# Shaping a nanobody against an SCO family protein

The target, an SCO family protein from Pseudobdellovibrionaceae: MCQGHEWRFQMKYLFLLTMILGHVTFAHDKHTDSLKAGTPLGGTSILQLDSSWKNQKGESVKLTDLRGKNRFVVMLYTRCDTACPLIVEDLKGIATEIDSKNADKVEVSIFSLDSLRESPASLLAFSKKRKLPSQWGLLTSDSDAVAELAAALGVRYKRLQNGDFIHSNVIYFLNKNGEVVAQKEGLKTPRTEFLKQVRKNL

The starting binder, a 118-residue nanobody: QVQLQESGGGLVQAGGSLRLSCAASAALSPEYIMGWYRQAPGKERAAAAAAASGGVTVAADSVKGRFTISRDNAKNTVYLQMNSLKPEDTAVYYCAAFLDAPSRADYWGQGTQVTVSS

Backbone model:
């Protein structure tokens, strides 16, 4: 047990070297600390990334295919049976509230952090388990694509030896050009301010 | 050291209602999820409902529509309103607080018995 710490982990740093990718620190104990999201790269659109992803139907999706729609984005992994059900319910409520007051639908894309274990089939099973709308995209790719997208969004994550992840719990709102224009930090903040920022950018 | 204290359990007839409360002895950081778990006789402990400090909640399919979780952050308290109770809801109900996984919960209450008679 530990603190340091909160300690835990550490995990906290960043650095300079590439070790920051996927690192972060860990420090332990008692608890696993949540990682705090970093700042998105300024002026960067995820549409500038050329990675290819597979959705839960097994279809290939390029990030450039996402152009032209406003979009909520999260990064999570389907084997998470703790905070992820709550993040998904938060996302459903946010999407429903925006759609009920907006003629243009806002899309939702969930990108998996777990490149080694997730497949289109596991994403489909997750979608059914969580009763997600069928039009939501659930996407997996290789570890380089995951790391690149996470960096562009400002998501920090670290894979643990037991196969779980510690990661930032952030809901991102992207404009039609794939740029982050609002974000909601996890489960500790109410939706109200995030929804105001989303509406300003619809 | 934070302690969780449940109250509100008891005996109730099928179709009745109970409201459970769980108070934390000190403020928890906002990142904690608080939830209710239950263990029926002969069964493993299972999640019933959970609430994040930001207001989002979930409930297990077996209780959805009948149980409502709510959370008062100012009082460090979580509530479980249980309506339309069935004998199958008979269990020890535990409050828990955790950051990421219930199996790694930092805090558990002692449990409160709920018994639903037919």
């Amino acid at each position: 047990m530990c603190q340091g710490h909160e300690w835990r982990f550490q995990m906290k740093y960043l650095f300079l070297l590439t070790m920051i990718l996927g690192h972060v620190t860990f420090a332990h104990d008692k608890h696993t600390d949540s990682l705090k999201a970093g700042t998105p790269l300024g002026g960067t659109s995820i549409l500038q990334l050329d990675s290819s992803w597979k959705n839960q139907k097994g279809e290939s999706v390029k990030l450039t295919d996402l152009r032209g729609k406003n979009r909520f984005v999260v990064m999570l992994y389907t084997r998470c049976d703790t905070a992820c059900p709550l993040i998904v319910e938060d996302l459903k409520g946010i999407a429903t509230e925006i759609d009920s007051k907006n003629a243009d639908k806002v899309e939702v894309s969930i990108f998996s952090l777990d490149s080694l274990r997730e497949s289109p089939a596991s994403l489909l099973a997750f979608s059914k388990k969580r009763k997600l709308p069928s039009q939501w995209g659930l996407l997996t790719s290789d570890s380089d694509a995951v790391a690149e997208l996470a960096a562009a969004l400002g998501v920090r994550y670290k894979r643990l030896q037991n196969g779980d992840f510690i990661h930032s719990n952030v809901i991102y709102f992207l404009n039609k050009n794939g740029e982050v224009v609002a974000q909601k930090e996890g489960l500790k903040t109410p939706r109200t301010e995030f929804l105001k920022q989303v509406r300003k950018n619809l | 050291q934070v302690q969780l204290q449940e109250s509100g359990g008891g005996l109730v007839q099928a179709g009745g209602s109970l409201r459970l409360s769980c108070a934390a002895s000190a403020a928890l950081s906002p990142e904690y999820i608080m939830g209710w778990y239950r263990q029926a006789p002969g069964k493993e402990r299972a999640a019933a409902a959970a609430a994040a400090s930001g207001g989002v909640t979930v409930a297990a399919d077996s209780v959805k529509g009948r149980f409502t979780i709510s959370r008062d952050n100012a009082k460090n308290t979580v509530y479980l309103q249980m309506n339309s109770l069935k004998p199958e809801d008979t269990a020890v109900y535990y409050c828990a607080a955790f950051l990421d996984a219930p199996s790694r919960a930092d805090y558990w209450g002692q449990g409160t018995q709920v018994t639903v008679s037919s």

At the start, the nanobody's CDR2 loop lays Val56 and Val58 against a helical patch of the target around Leu86 and Glu89. A target loop offers Leu187 to the binder's Ala52 and Gly54, and Lys188 to Pro30 and Glu31 of CDR1. CDR3 meets the target's His31 and Thr82, while framework Asp61 forms a salt bridge with target Lys131. Numbering runs sequentially along each chain and follows no antibody scheme.

All structures and changes in binding here come from computation, and none from measurement. Each round mutates the working design, the best nanobody so far.

## Round 1

What happens on changing glutamate 31 to tyrosine and valine 58 to lysine? Predicted affinity decreases sharply, and no reliable binding pose emerges. The pair gives up Glu31's salt bridge to target Lys188 and puts a charge where Val58 rests on the target's Pro85, Leu86 and Glu89. Either could be responsible, and neither mutation is kept.

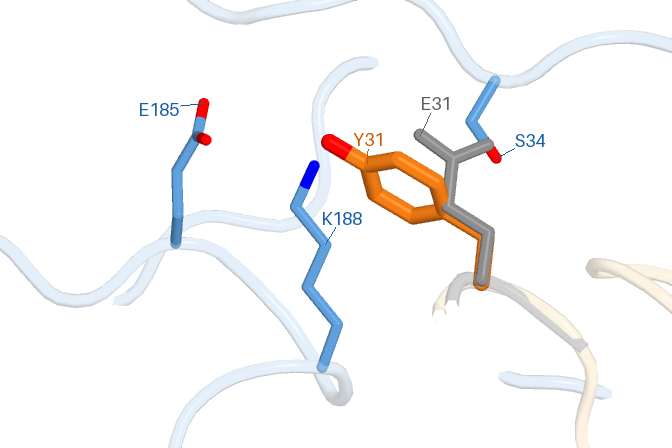
Glutamate 31 to tyrosine, overlaid on the earlier pose near target Ser34, Glu185 and Lys188, with the old side chain gray, the new one orange and target residues blue. Throughout, dashed lines are the polar contacts of just the one model drawn; the discussion ignores those that don't recur across predictions.

## Round 2

How does the nanobody fare with valine 56 to aspartate and aspartate 106 to tyrosine? Predicted affinity is lower, so the working design stands. The pose changes: Asp56 lies against target Pro190, away from Val56's partners Leu86, Glu89 and Asp90. In CDR3, Asp106 only grazes target Lys30 and His31, and Tyr106 finds no consistent partner. Repulsion from the acidic helix plausibly displaces Asp56, though the two mutations cannot be judged separately.

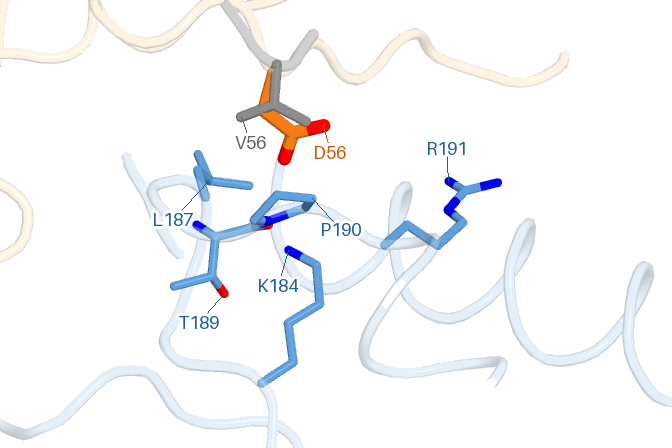
Valine 56 to aspartate, with the old binder overlaid on the new pose near target Lys184, Leu187, Thr189, Pro190 and Arg191.

## Round 3

What does glutamate 31 to aspartate do alone? Predicted affinity is essentially unchanged, and Glu31 stays. In a shifted pose, the shorter acid still pairs with target Lys188 and adds a hydrogen bond to target Ser34. The charge seems to matter more than the length of the side chain.

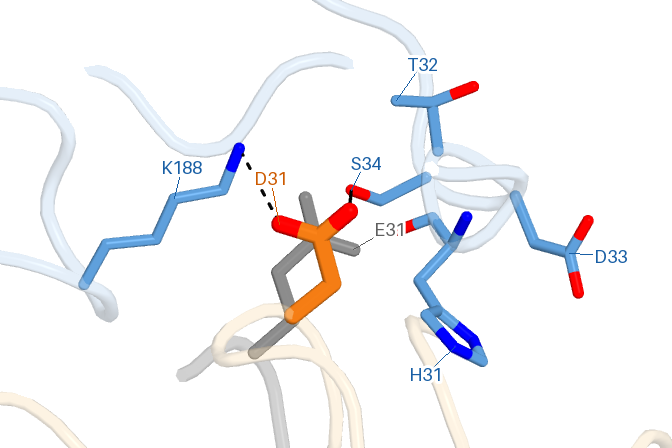
Glutamate 31 to aspartate, shown with target His31, Thr32, Asp33, Ser34 and Lys188.

## Round 4

What follows from threonine 57 to glutamate together with aspartate 106 to asparagine? Predicted binding holds about level, and neither is adopted. Position 57, in CDR2, brushes target Leu86 and Glu89 before and after. As the pose moves, position 106 trades faint contact with target Lys30 and His31 for equally faint contact with Met1. Both positions appear too peripheral for these changes to count.

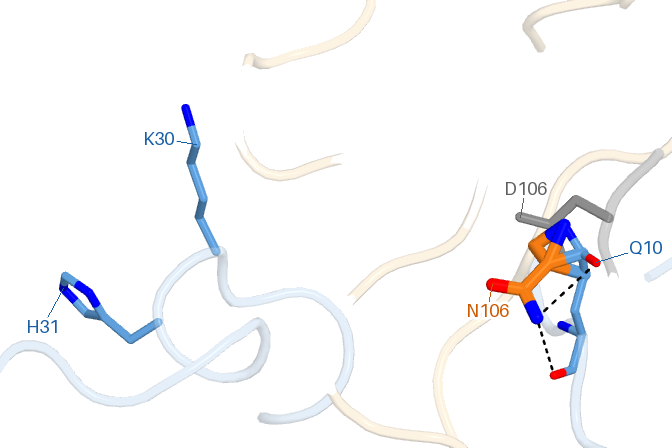
Aspartate 106 to asparagine, shown with target Gln10, Lys30 and His31.

## Round 5

What is the effect of aspartate 100 to glutamate, in CDR3? Predicted affinity increases, and this becomes the working design. Asp100 uses its backbone to hydrogen-bond with target Thr82. Glu100 instead hydrogen-bonds to target Asn169 and the backbone of Leu187, and also leans on that leucine. Since the charge is the same, the likely explanation is reach: an extra methylene brings the carboxylate to new partners.

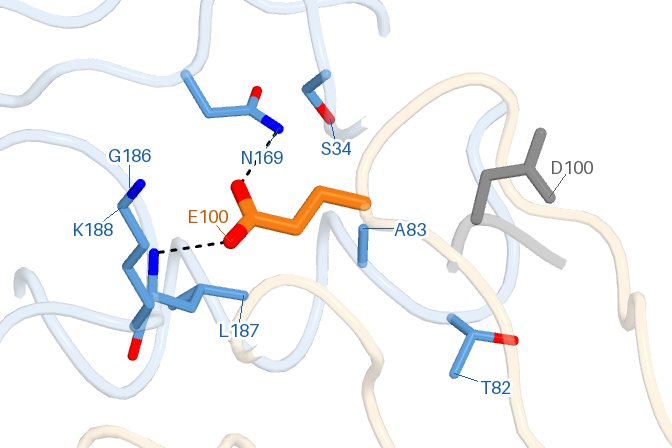
Aspartate 100 to glutamate, shown with target Ser34, Thr82, Ala83, Asn169, Gly186, Leu187 and Lys188.

## Round 6

With Glu100 in place, how does glutamate 31 to aspartate compare? Again, predicted affinity hardly moves. In the working design, Glu31 bridges to target Lys188 and presses against both it and the like-charged Asp33. Asp31 keeps only the salt bridge, in a shifted pose. Relief from repulsion may offset the lost packing, and Glu31 remains.

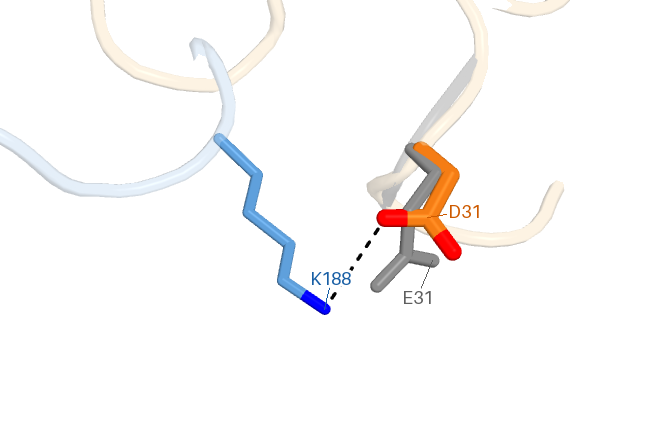
Glutamate 31 to aspartate beside target Lys188, with the old binder overlaid on the new pose.

## Round 7

What if glutamate 31 to aspartate is joined by alanine 101 to aspartate? The combination is expected to hurt binding and is set aside. The pose shifts, with Asp31 still paired to target Lys188. Ala101, in CDR3, lightly touches target Ser34 and the strand residues Phe165, Ile166 and His167, whereas Asp101 sits against Ile166. Because Asp31 alone is neutral, the loss points to Asp101, perhaps because a carboxylate sheds water poorly against a hydrophobic side chain.

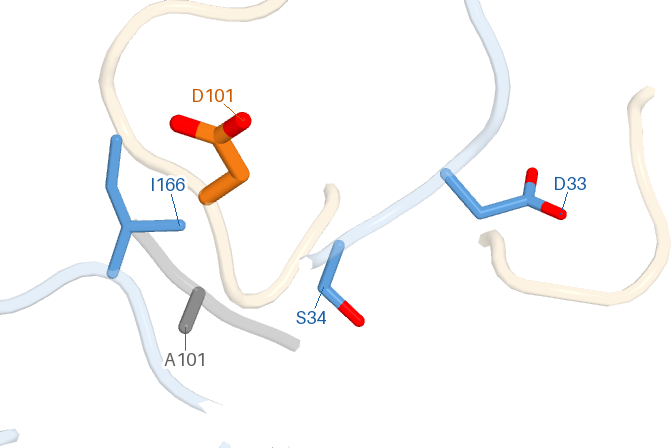
Alanine 101 to aspartate, with the old binder overlaid on the new pose near target Asp33, Ser34 and Ile166.

## Round 8

How does valine 58 to isoleucine play out? It makes no real difference to predicted affinity, so Val58 is retained. Ile58 covers the same target residues, Pro85, Leu86 and Glu89, while the binder's Glu100 picks up contact with target Ala83. This spot apparently accepts either branched hydrophobic residue.

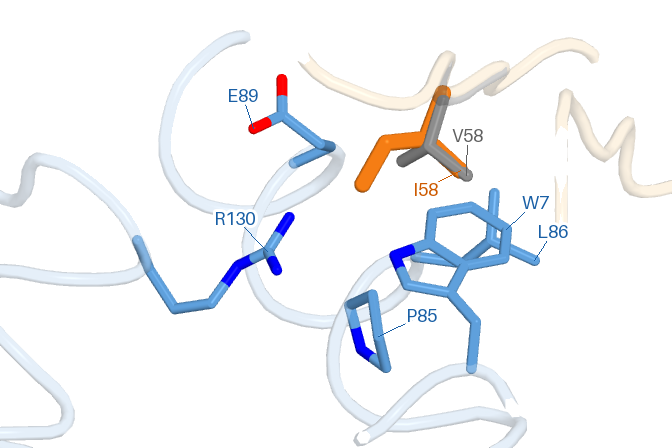
Valine 58 to isoleucine, with the old binder overlaid on the new pose near target Trp7, Pro85, Leu86, Glu89 and Arg130.

## Round 9

What comes of alanine 101 to isoleucine? Predicted binding is about the same, and Ala101 stays. The pose adjusts, and Ile101 settles on target Ile166 in place of alanine's glancing contacts. Aspartate meets the same partner in round 7, which suggests that the difficulty there is charge more than bulk.

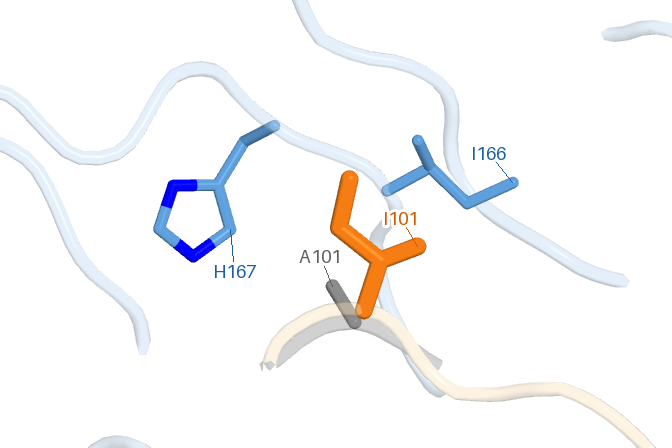
Alanine 101 to isoleucine, with the old binder overlaid on the new pose near target Ile166 and His167.

## Round 10

What does valine 56 to phenylalanine bring? Predicted affinity falls steeply, and the variant is dropped. Valine fits against target Leu86, Glu89 and Asp90, but with phenylalanine the complex cannot be modelled with confidence. The ring is probably too large for the space, so being hydrophobic is not enough.

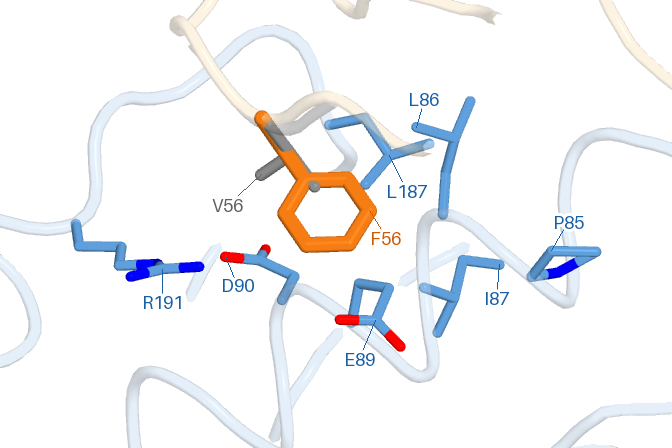
Valine 56 to phenylalanine, overlaid on the earlier pose near target Pro85, Leu86, Ile87, Glu89, Asp90, Leu187 and Arg191.

## Round 11

Where do alanine 52 to serine and alanine 101 to aspartate lead? In predicted binding, the variant scores below the working design, which is kept. Ser52 preserves alanine's contact with target Leu187 and adds a hydrogen bond to its backbone. However, the pose shifts, Glu100 loses both its hydrogen bond and its packing with that leucine, and Asp101 again meets target Ile166. Serine may compete with Glu100, but Asp101 could account for the decline by itself.

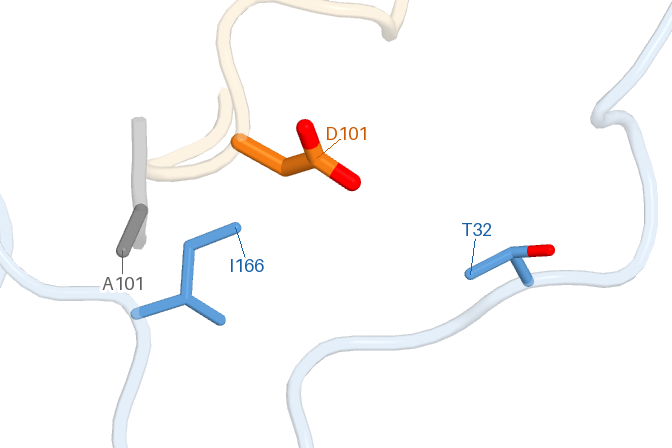
Alanine 101 to aspartate, with the old binder overlaid on the new pose near target Thr32 and Ile166.

## Round 12

How does the interface respond to glycine 54 to phenylalanine? Predicted affinity is much lower, so glycine stays. Gly54 makes a backbone-to-backbone hydrogen bond with target Leu187, whereas Phe54 lies along target Lys188, Thr189 and Pro190. The nanobody shifts, and its Asp61 loses the salt bridge to target Lys131. Glycine's small size and flexibility probably allow a close approach that the ring prevents.

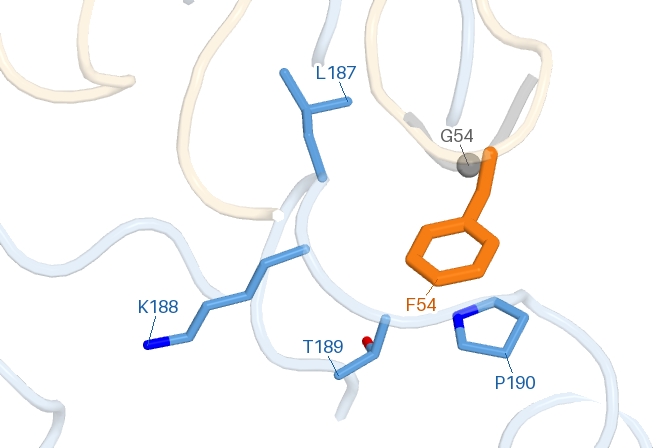
Glycine 54 to phenylalanine, with the old binder overlaid on the new pose near target Leu187, Lys188, Thr189 and Pro190.

## Round 13

What about valine 56 to lysine? This is expected to hurt binding badly, and it is not kept. Although target Glu89 and Asp90 could in principle pair with a positive charge, no dependable pose replaces valine's fit against them and Leu86. Taken with the aspartate and phenylalanine variants, this suggests that position 56 needs to be both compact and nonpolar.

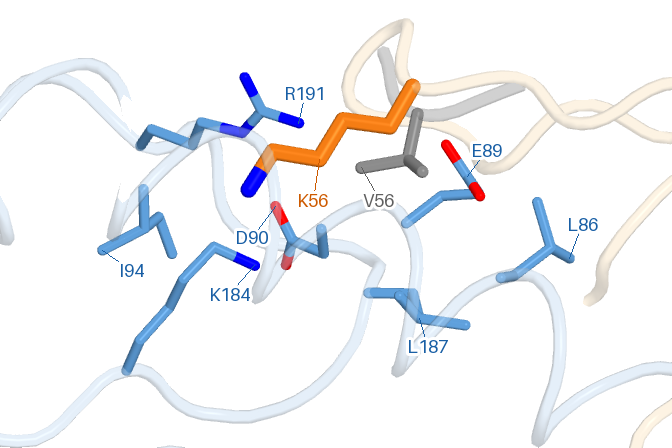
Valine 56 to lysine, overlaid on the earlier pose near target Leu86, Glu89, Asp90, Ile94, Lys184, Leu187 and Arg191.

## Round 14

What results from proline 30 to aspartate with alanine 101 to aspartate? Predicted affinity decreases, leaving the working design as it is. Asp30 rests on target Lys188 as proline does, without forming a salt bridge, and Asp101 only skims target Ile166. In the shifted pose, Glu100 gains contact with target Ala83, while Glu31 stops packing against Lys188. Every variant carrying Asp101 has a lower predicted affinity, so Asp30's share is unclear.

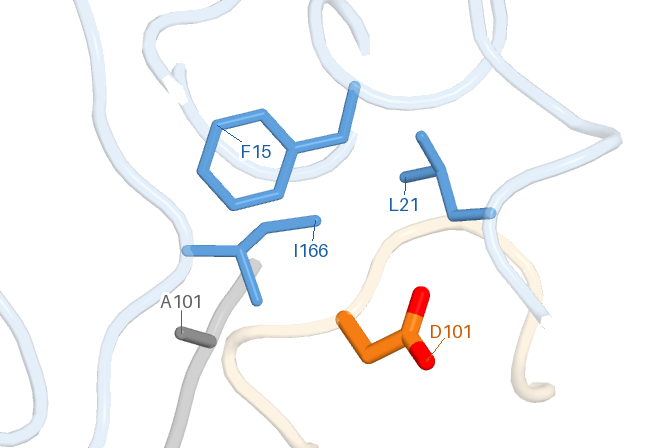
Alanine 101 to aspartate, with the old binder overlaid on the new pose near target Phe15, Leu21 and Ile166.

## Round 15

How do proline 30 to aspartate and alanine 52 to serine work together? Predicted affinity is lower, and both are discarded. Asp30 has only a trace of proline's contact with target Lys188, while Ser52 again touches Leu187 and hydrogen-bonds to its backbone. The pose moves, and Val56 exchanges target Glu89 for Leu187. Losing proline's rigidity or placing a hydroxyl beside the leucine might be costly, but neither is tested alone.

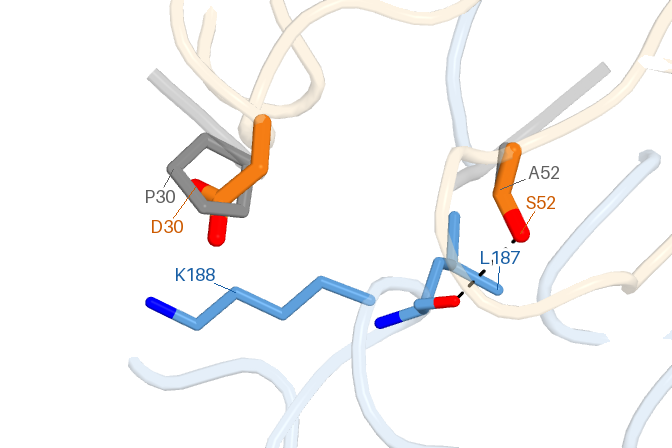
Alanine 52 to serine and proline 30 to aspartate, shown with target Leu187 and Lys188.

## Round 16

What changes with phenylalanine 98 to leucine and proline 102 to valine, both in CDR3? The pair is expected to help binding and becomes the working design. Leu98 keeps phenylalanine's contact with target Thr82. Pro102 rests on target Leu160, whereas Val102 nestles against Thr32 and Ile166, and the binder's Ala101 gains a backbone-to-backbone hydrogen bond with target His167. Removing proline may free the loop to line up with that strand, though the credit cannot be divided between the mutations.

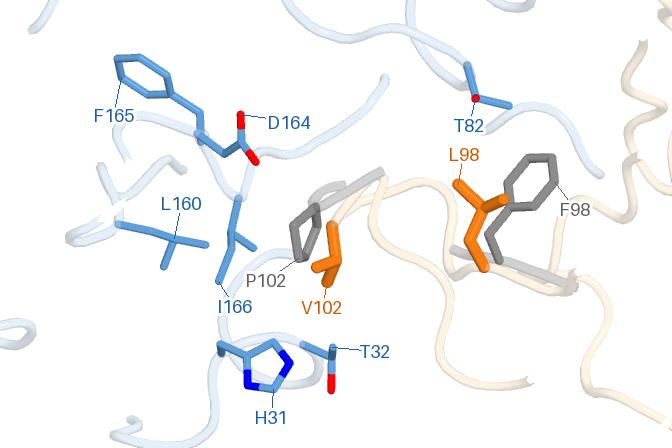
Proline 102 to valine and phenylalanine 98 to leucine, shown with target His31, Thr32, Thr82, Leu160, Asp164, Phe165 and Ile166.

## The resulting nanobody

The best design overall carries Leu98, Glu100 and Val102: QVQLQESGGGLVQAGGSLRLSCAASAALSPEYIMGWYRQAPGKERAAAAAAASGGVTVAADSVKGRFTISRDNAKNTVYLQMNSLKPEDTAVYYCAALLEAVSRADYWGQGTQVTVSS

Its predicted affinity is far higher than that of the start, and its interface is modelled with confidence.

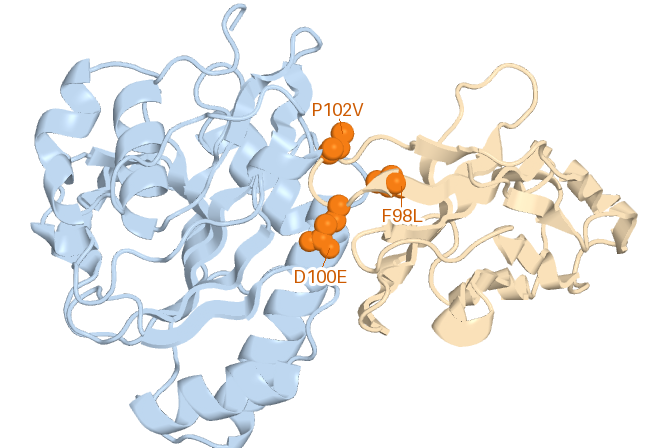
The whole final complex, with the target pale blue, the binder pale orange and side chains that differ from the start as orange spheres.

## What this target wants from a binder

The predictions favor compact hydrophobic residues against the target's helical patch: valine at binder position 56, and valine or isoleucine at 58. The binder's Ile33 and Ala52 add nonpolar contact with target Leu187. At position 31, either acid can pair with target Lys188, beside the binder's Pro30.

In CDR3, they favor glutamate at 100, long enough to reach target Asn169 and the Leu187 backbone. Leu98 and Val102 are favored as a pair, covering target Thr82, Thr32 and Ile166, with Ala101 bonding to the His167 backbone. Framework Tyr37 also hydrogen-bonds to target Thr82.

The predictions argue against bulk or charge at binder position 56, a large ring in place of Gly54, and aspartate at 101. Tyr31 with Lys58, and Asp30 with Ser52, are disfavored as pairs. An added contact does not by itself raise predicted affinity, so each needs weighing against what the rest of the interface loses.